# Swapping residues in a minibinder for a phage head-tail adaptor

The target is a phage head-tail adaptor from Pseudomonadota: MTVFAAAMDRIYANPSMAVAAVWISAATSAERPIRVIRRAPDRITEFGAGRFVSDTMMVDVRLSDLPDPRPGDLIVIGSDSFTIQGEPLRDRERLIWTLDLRPS

The starting minibinder, 76 residues long: QEFSEDFKELLEFLIGAFIDALEALAEVVEEFSGKELSEEDERQLRVLRSILIYILARRGDKRSIKIIERLIRNNQ

Predicted starting complex, target first:
Amino acid sequence: MTVFAAAMDRIYANPSMAVAAVWISAATSAERPIRVIRRAPDRITEFGAGRFVSDTMMVDVRLSDLPDPRPGDLIVIGSDSFTIQGEPLRDRERLIWTLDLRPS
Amino acid sequence: QEFSEDFKELLEFLIGAFIDALEALAEVVEEFSGKELSEEDERQLRVLRSILIYILARRGDKRSIKIIERLIRNNQ
């Protein structure tokens, strides 16, 4: 295990940084417990432009935890259910999926 | 620039991290500091230590300073 991999393990295991979620395949109904990191919207860098706070959010999940997320799949966090919008984005250098979530 | 661009993005994300999470990452540094490491792992350890010290110094509170002191003491 490399130093960066150990750091990423600790980040995703930390309850103050990552949250438990369940991925549900729209195609197969398969369920998988995962851990995701919510990316905060950048509310403090807007200079007064018409930036809006949306019901959508972005989350990161490791490829090793979720190999094949697809548009339309569900992500459940606590009692809240979200649908993956559009194609998941893959960070080629960090092996992380970034998921665009909308409330369902 | 001492870091890849992807690790710089991680750094910016970590700036807002809770102090408990920063302490957990300092424990990773301490864990690897006593080991015989490959050249790449030694480089990664130096990068992680530098990022953590930078973030903790920027926070500047008592707990952050104590964690910095641990990181420096462990590195001799």

However plausible, all structures and binding effects here are computed predictions, not measurements.

1. Q44R, in the binder's third helix, is predicted to leave its hold on the target looser than that of the starting design, which remains the current lead. A neutral amide becomes a longer, positive side chain, but neither design is placed reliably on the target, so contacts cannot explain the loss.

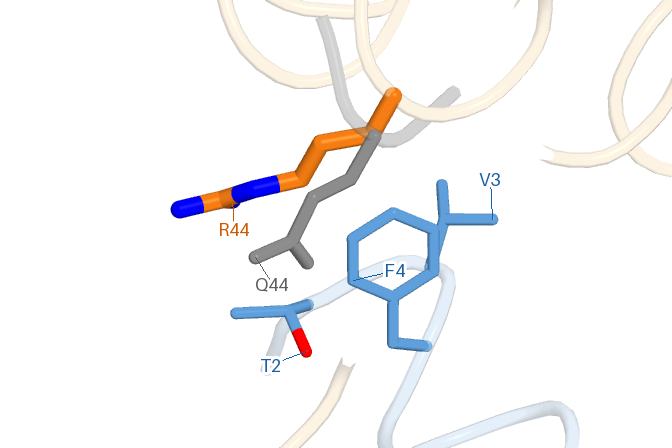
Binder swap Q44R, with the old side chain in gray, the new one in orange, and target residues T2, V3 and F4 in blue. These views use one predicted model apiece and draw its polar contacts as dashes; the description keeps to bonds found in a majority of the models.

2. Introduced into the current lead, E9P produces a loss in predicted binding. Again there is no trustworthy complex to read. Proline lacks the backbone NH that helices use for hydrogen bonding, so it may disturb the binder's first helix.

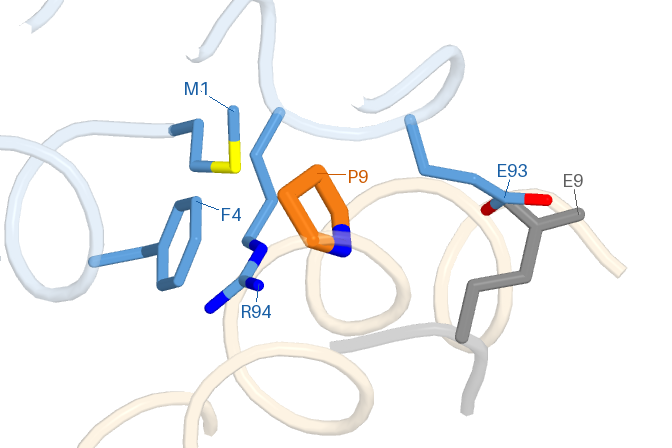
E9P near target M1, F4, E93 and R94, with the old binder laid onto the new pose.

3. Against the target, F18L with L48I makes for a worse binder in the prediction. A loop residue loses its ring, and a third-helix residue now branches closer to the backbone. With the placement still uncertain, neither swap can be singled out.

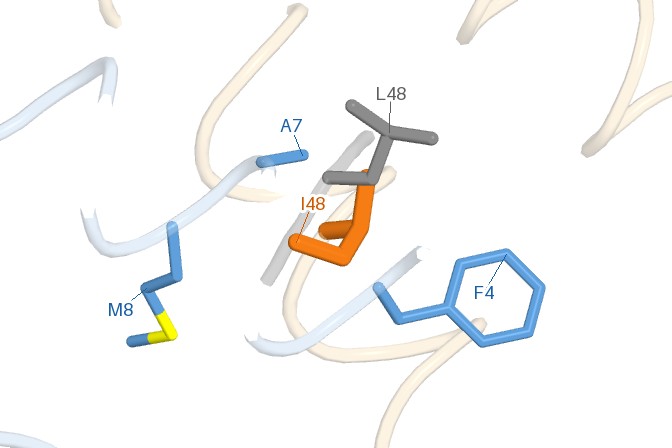
L48I near target F4, A7 and M8, with the old binder laid onto the new pose.

4. The variant carrying F7W and F18V shows a predicted affinity loss. It enlarges an aromatic residue in the first helix and shrinks the one in the loop, but yields no dependable contacts to interpret.

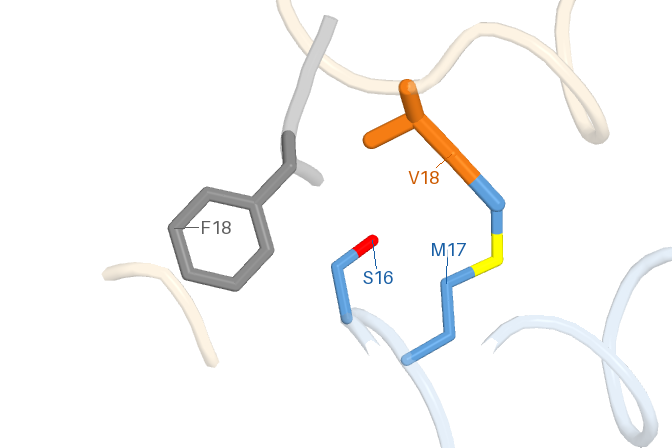
F18V beside target S16 and M17.

5. The F13Y variant is predicted to bind more avidly than the current lead, and takes its place. The binder now adopts a well-defined position on the target. Its Y13, in the first helix, rests against target M8, I37 and D60 and hydrogen-bonds to target Y12 and D60. The only addition is a hydroxyl, which probably helps fix the ring where a nonpolar patch meets polar partners.

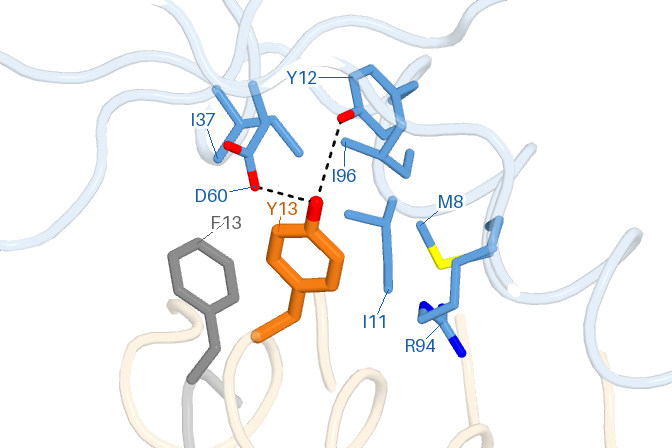
F13Y among target M8, I11, Y12, I37 and D60.

6. L45F, in the third helix, loosens the modelled hold relative to the current lead. Either side chain only grazes target V3, and the contact changes lie elsewhere. Binder V28 gains target A7, but binder Y13 loses its hydrogen bond to target Y12 and its packing against D60, and the backbone of binder A24 releases target R10. The bulkier ring may shift how the helices sit.

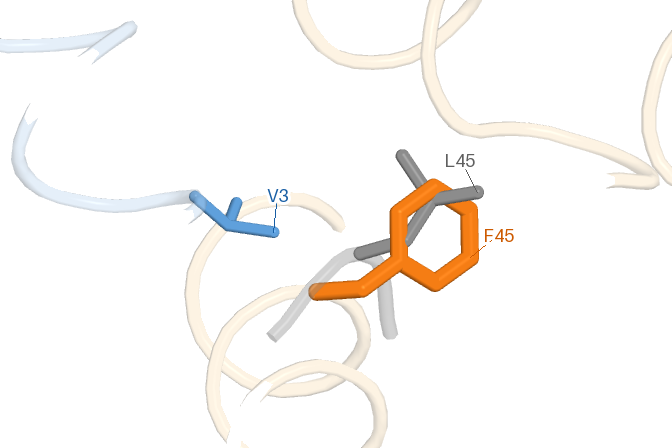
L45F beside target V3.

7. Introduced alone into the current lead, L48I produces a loss in computed binding. Binder L48 lies against target A7, whereas the isoleucine variant cannot be placed with confidence. The two side chains are the same size, so shape or helix preference probably matters here.

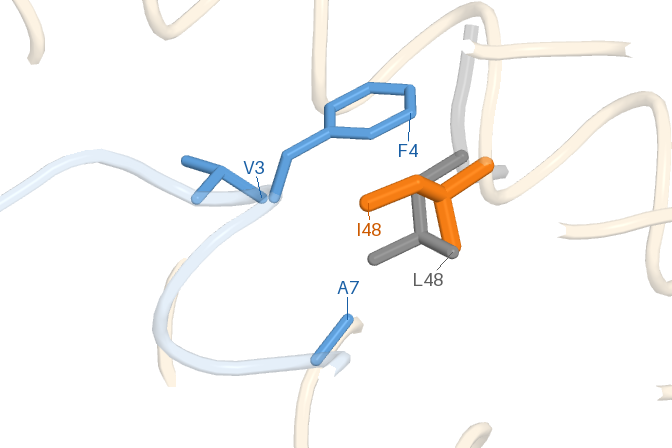
L48I near target V3, F4 and A7.

8. A21G with F32L, both in the second helix, makes for a far worse predicted binder. In the current lead, binder A21 touches target M17, and binder F32 covers target V3 and A6. The variant has no reliable placement. Both swaps remove nonpolar surface, and glycine can also weaken a helix, but their effects cannot be separated.

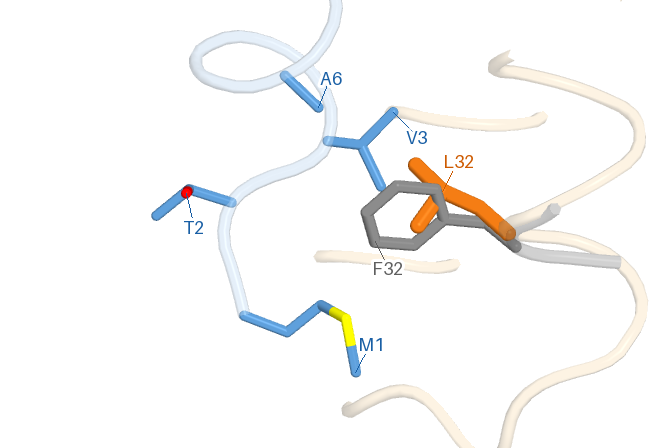
F32L near target M1, T2, V3 and A6, with the variant laid onto the earlier design's pose.

9. The variant with E9R and A21L shows a large predicted affinity gain and becomes the current lead. Binder E9 forms a salt bridge with target R94 but sits near the like-charged D91. Its replacement, R9, pairs with target D60 and hydrogen-bonds to T98, though it approaches the positive R39. Where binder A21 reaches only target M17, L21 spans R10, I11, N14 and M17. Binder L25 and D41 also gain packing against target R10 and T2 respectively, while binder A17 loses its packing on M17. Better charge pairing and fuller packing may both contribute.

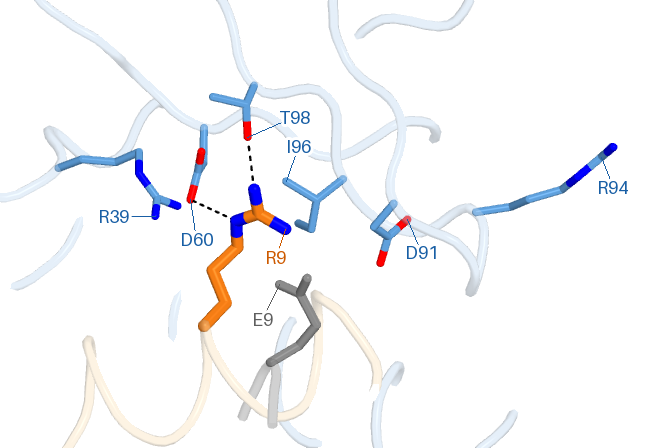
E9R among target R39, D60, D91, R94 and T98.

10. The variant combining E5L and D41Y is expected to bind far less avidly than the current lead. Binder E5 only brushes target D91, but binder D41, in the third helix, nestles against target T2 and V3 and hydrogen-bonds to the V3 backbone. After the swaps, the placement becomes uncertain. Losing the aspartate's contacts seems the likelier cause, though this pair cannot establish it.

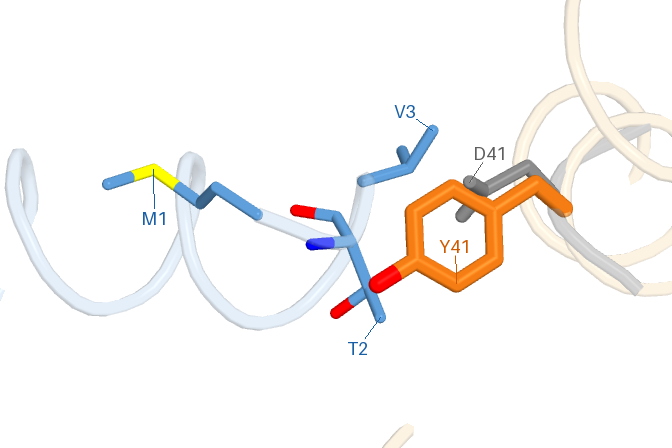
D41Y near target M1, T2 and V3, with the variant laid onto the earlier design's pose.

11. F18D with L56S tightens the predicted hold, and both swaps pass into the current lead. In the binder's loop, F18 leans on target S16, whereas D18 hydrogen-bonds to target N14. Binder A24 also settles against target R10. Binder position 56 has no consistent target contact before or after, so the new polar bond is the more direct explanation, although an indirect effect of S56 remains possible.

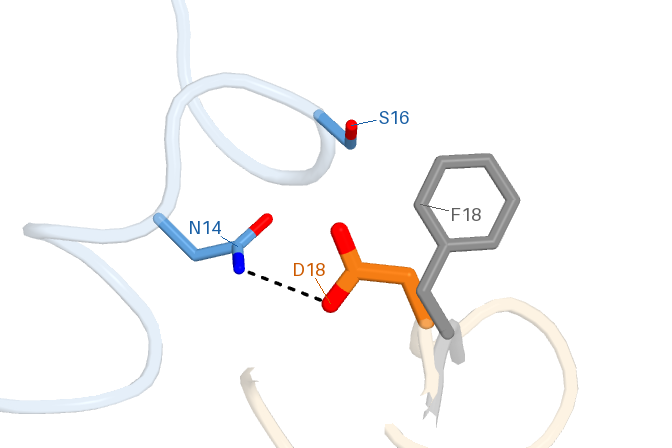
F18D beside target N14 and S16.

12. Introduced together, L10I and D41N produce essentially no net change in predicted binding, and neither is kept. Binder L10 contacts target F4 and M8, while I10 retains only F4. Binder D6 gains contact with target E93. Binder N41 preserves the aspartate's packing and its bond to the target V3 backbone, suggesting that a short hydrogen-bond acceptor matters more here than charge.

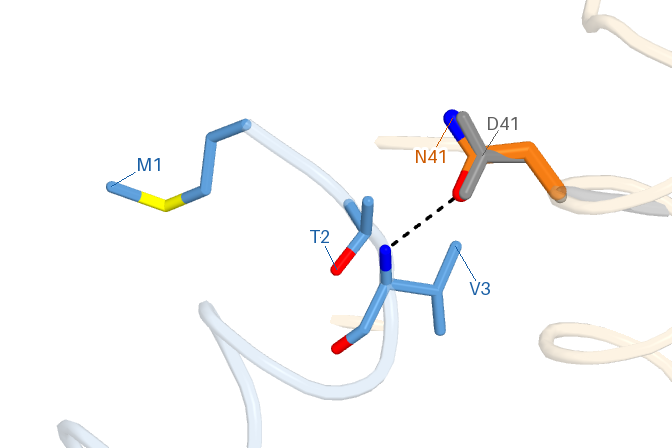
D41N beside target M1, T2 and V3.

13. Against the target, L48Y makes for a far worse modelled binder than the current lead. Tyrosine keeps the contact with target A7 and adds V3, but binder L10 comes off target F4 and binder Y13 comes off target M17. Even relief of a like-charge encounter between binder E40 and target E93 does not compensate. The large ring may wedge other parts of the interface apart.

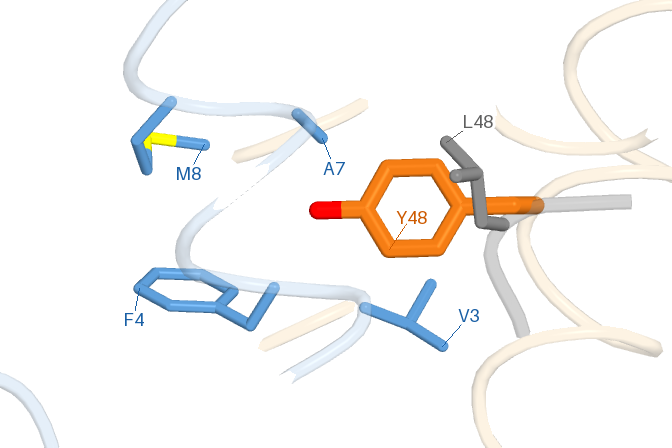
L48Y among target V3, F4, A7 and M8.

14. The variant with A17V and L21F shows a large predicted affinity loss. Binder V17 presses on target M17, which alanine only skims, and binder F21 meets the same target residues as leucine. Yet binder Y13 loses target M17, binder D18 loses its bond to target N14, and binder A24 trades packing on target R10 for a backbone hydrogen bond. Extra bulk from either swap plausibly crowds out these neighbours.

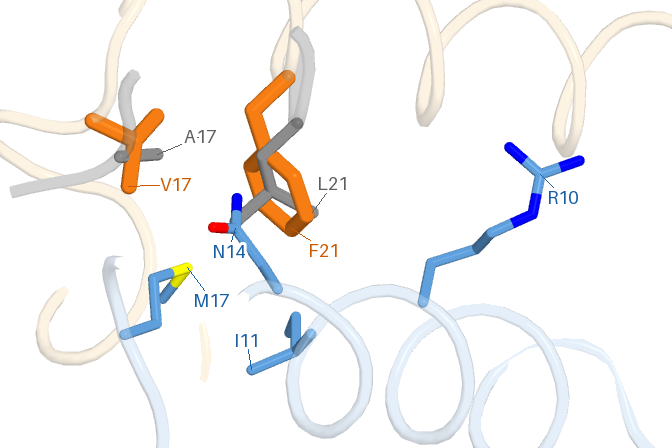
L21F and A17V against target R10, I11, N14 and M17.

15. The variant with F7G and A24S is expected to bind about as well as the current lead, which stays unchanged. Binder position 7 makes no lasting target contact in either form. Binder S24 replaces alanine's packing on target R10 with side-chain and backbone hydrogen bonds. Binder E27 gains a salt bridge to that arginine, and binder D6 touches target E93. These gains may be offset by the cost of stripping water from polar groups or of placing glycine in a helix.

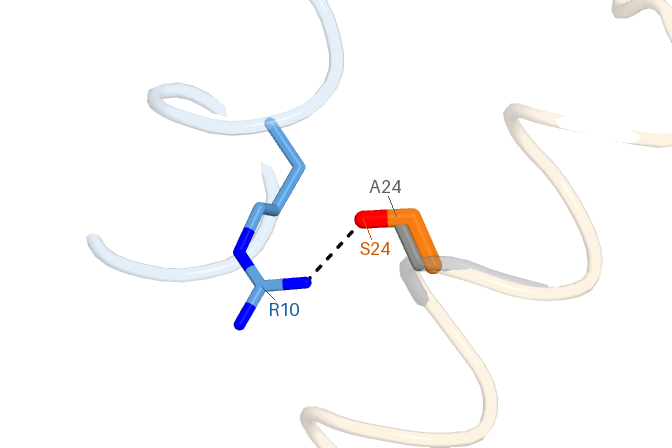
A24S beside target R10.

16. L25R with D41V leaves the computed hold far looser than the current lead's. Binder L25 lies on target A7 and R10, and binder D41 engages target T2 and V3. Neither replacement keeps a stable contact, and the binder sits differently. Arginine may be repelled by target R10, and valine's side chain cannot accept a hydrogen bond, so either could be responsible.

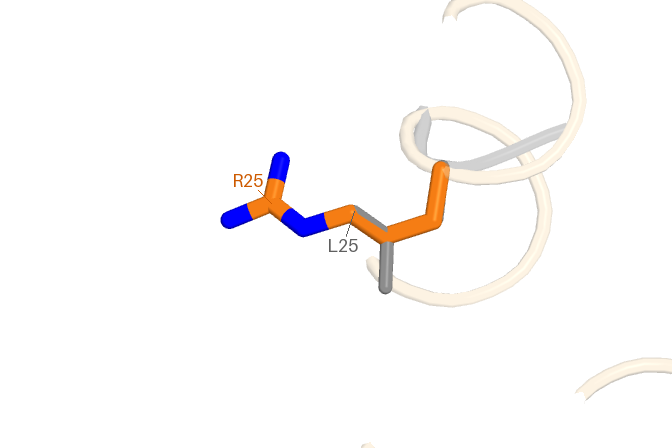
L25R, with the old binder laid onto the new pose and no target residue close enough to draw.

17. Introduced into the current lead, Y13F produces a loss in predicted binding and is not kept. The ring still contacts target M8, I11, M17 and I37, but the hydrogen bond to target D60 disappears. Binder D41 also loses target T2, and binder R43 loses its salt bridge to target E93. Together with step 5, this points to the hydroxyl's value in two different backgrounds.

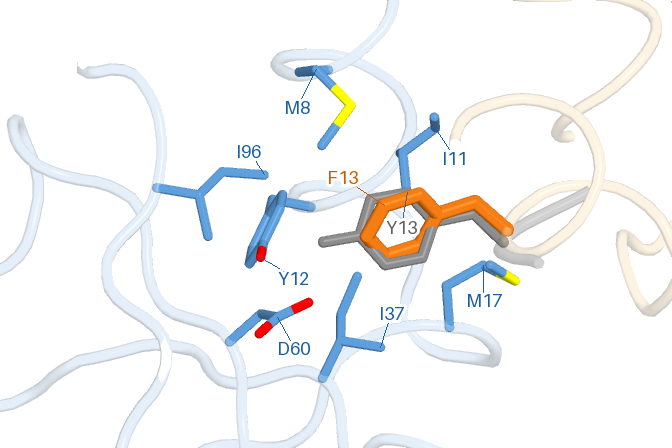
Y13F among target M8, I11, M17, I37 and D60.

The best design overall comes from step 11. It carries E9R, F13Y, F18D, A21L and L56S, and is predicted to bind far better than the start, with a confidently modelled interface.

Its sequence is: QEFSEDFKRLLEYLIGADIDLLEALAEVVEEFSGKELSEEDERQLRVLRSILIYISARRGDKRSIKIIERLIRNNQ

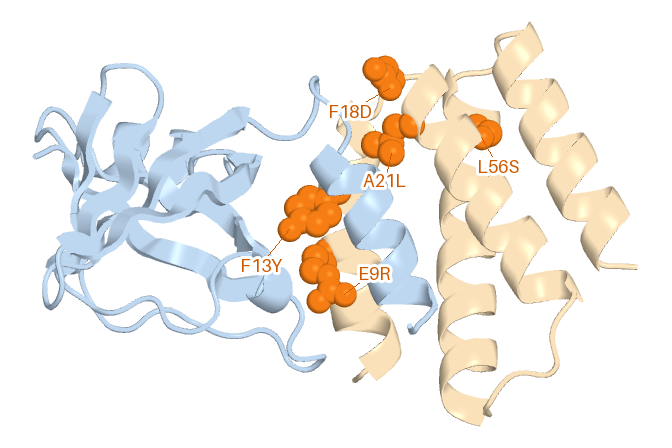
The final complex, with the target in pale blue, the binder in pale orange, and side chains that differ from the start as orange spheres.

For this target, the predictions favor closely fitted nonpolar side chains along the helix running from target V3 to Y12. Binder L10, L14, L21, L25, F32, V47 and L48 supply much of that surface. At binder position 13 they favor tyrosine, whose ring covers target M8, I11, M17 and I37 while its hydroxyl reaches D60.

Around that core, they favor matched polar groups, although the evidence comes from paired swaps. Aspartate or asparagine suits binder position 41, facing the target V3 backbone, and aspartate suits position 18, facing target N14. Binder R9 finds an acidic partner, target D60 in step 9 and D91 in the final model. That model also pairs binder E12 with target R39 and binder R43 with target E93, while binder Q44 bonds to the backbone of target V3 and F4.

The predictions disfavor proline at binder position 9, arginine at 44, phenylalanine at 13 or 45, and isoleucine or tyrosine at 48. Less certainly, paired swaps warn against trimming positions 21 and 32, enlarging 17 and 21 beyond alanine and leucine, placing arginine at 25, or giving up the short acceptor at 41.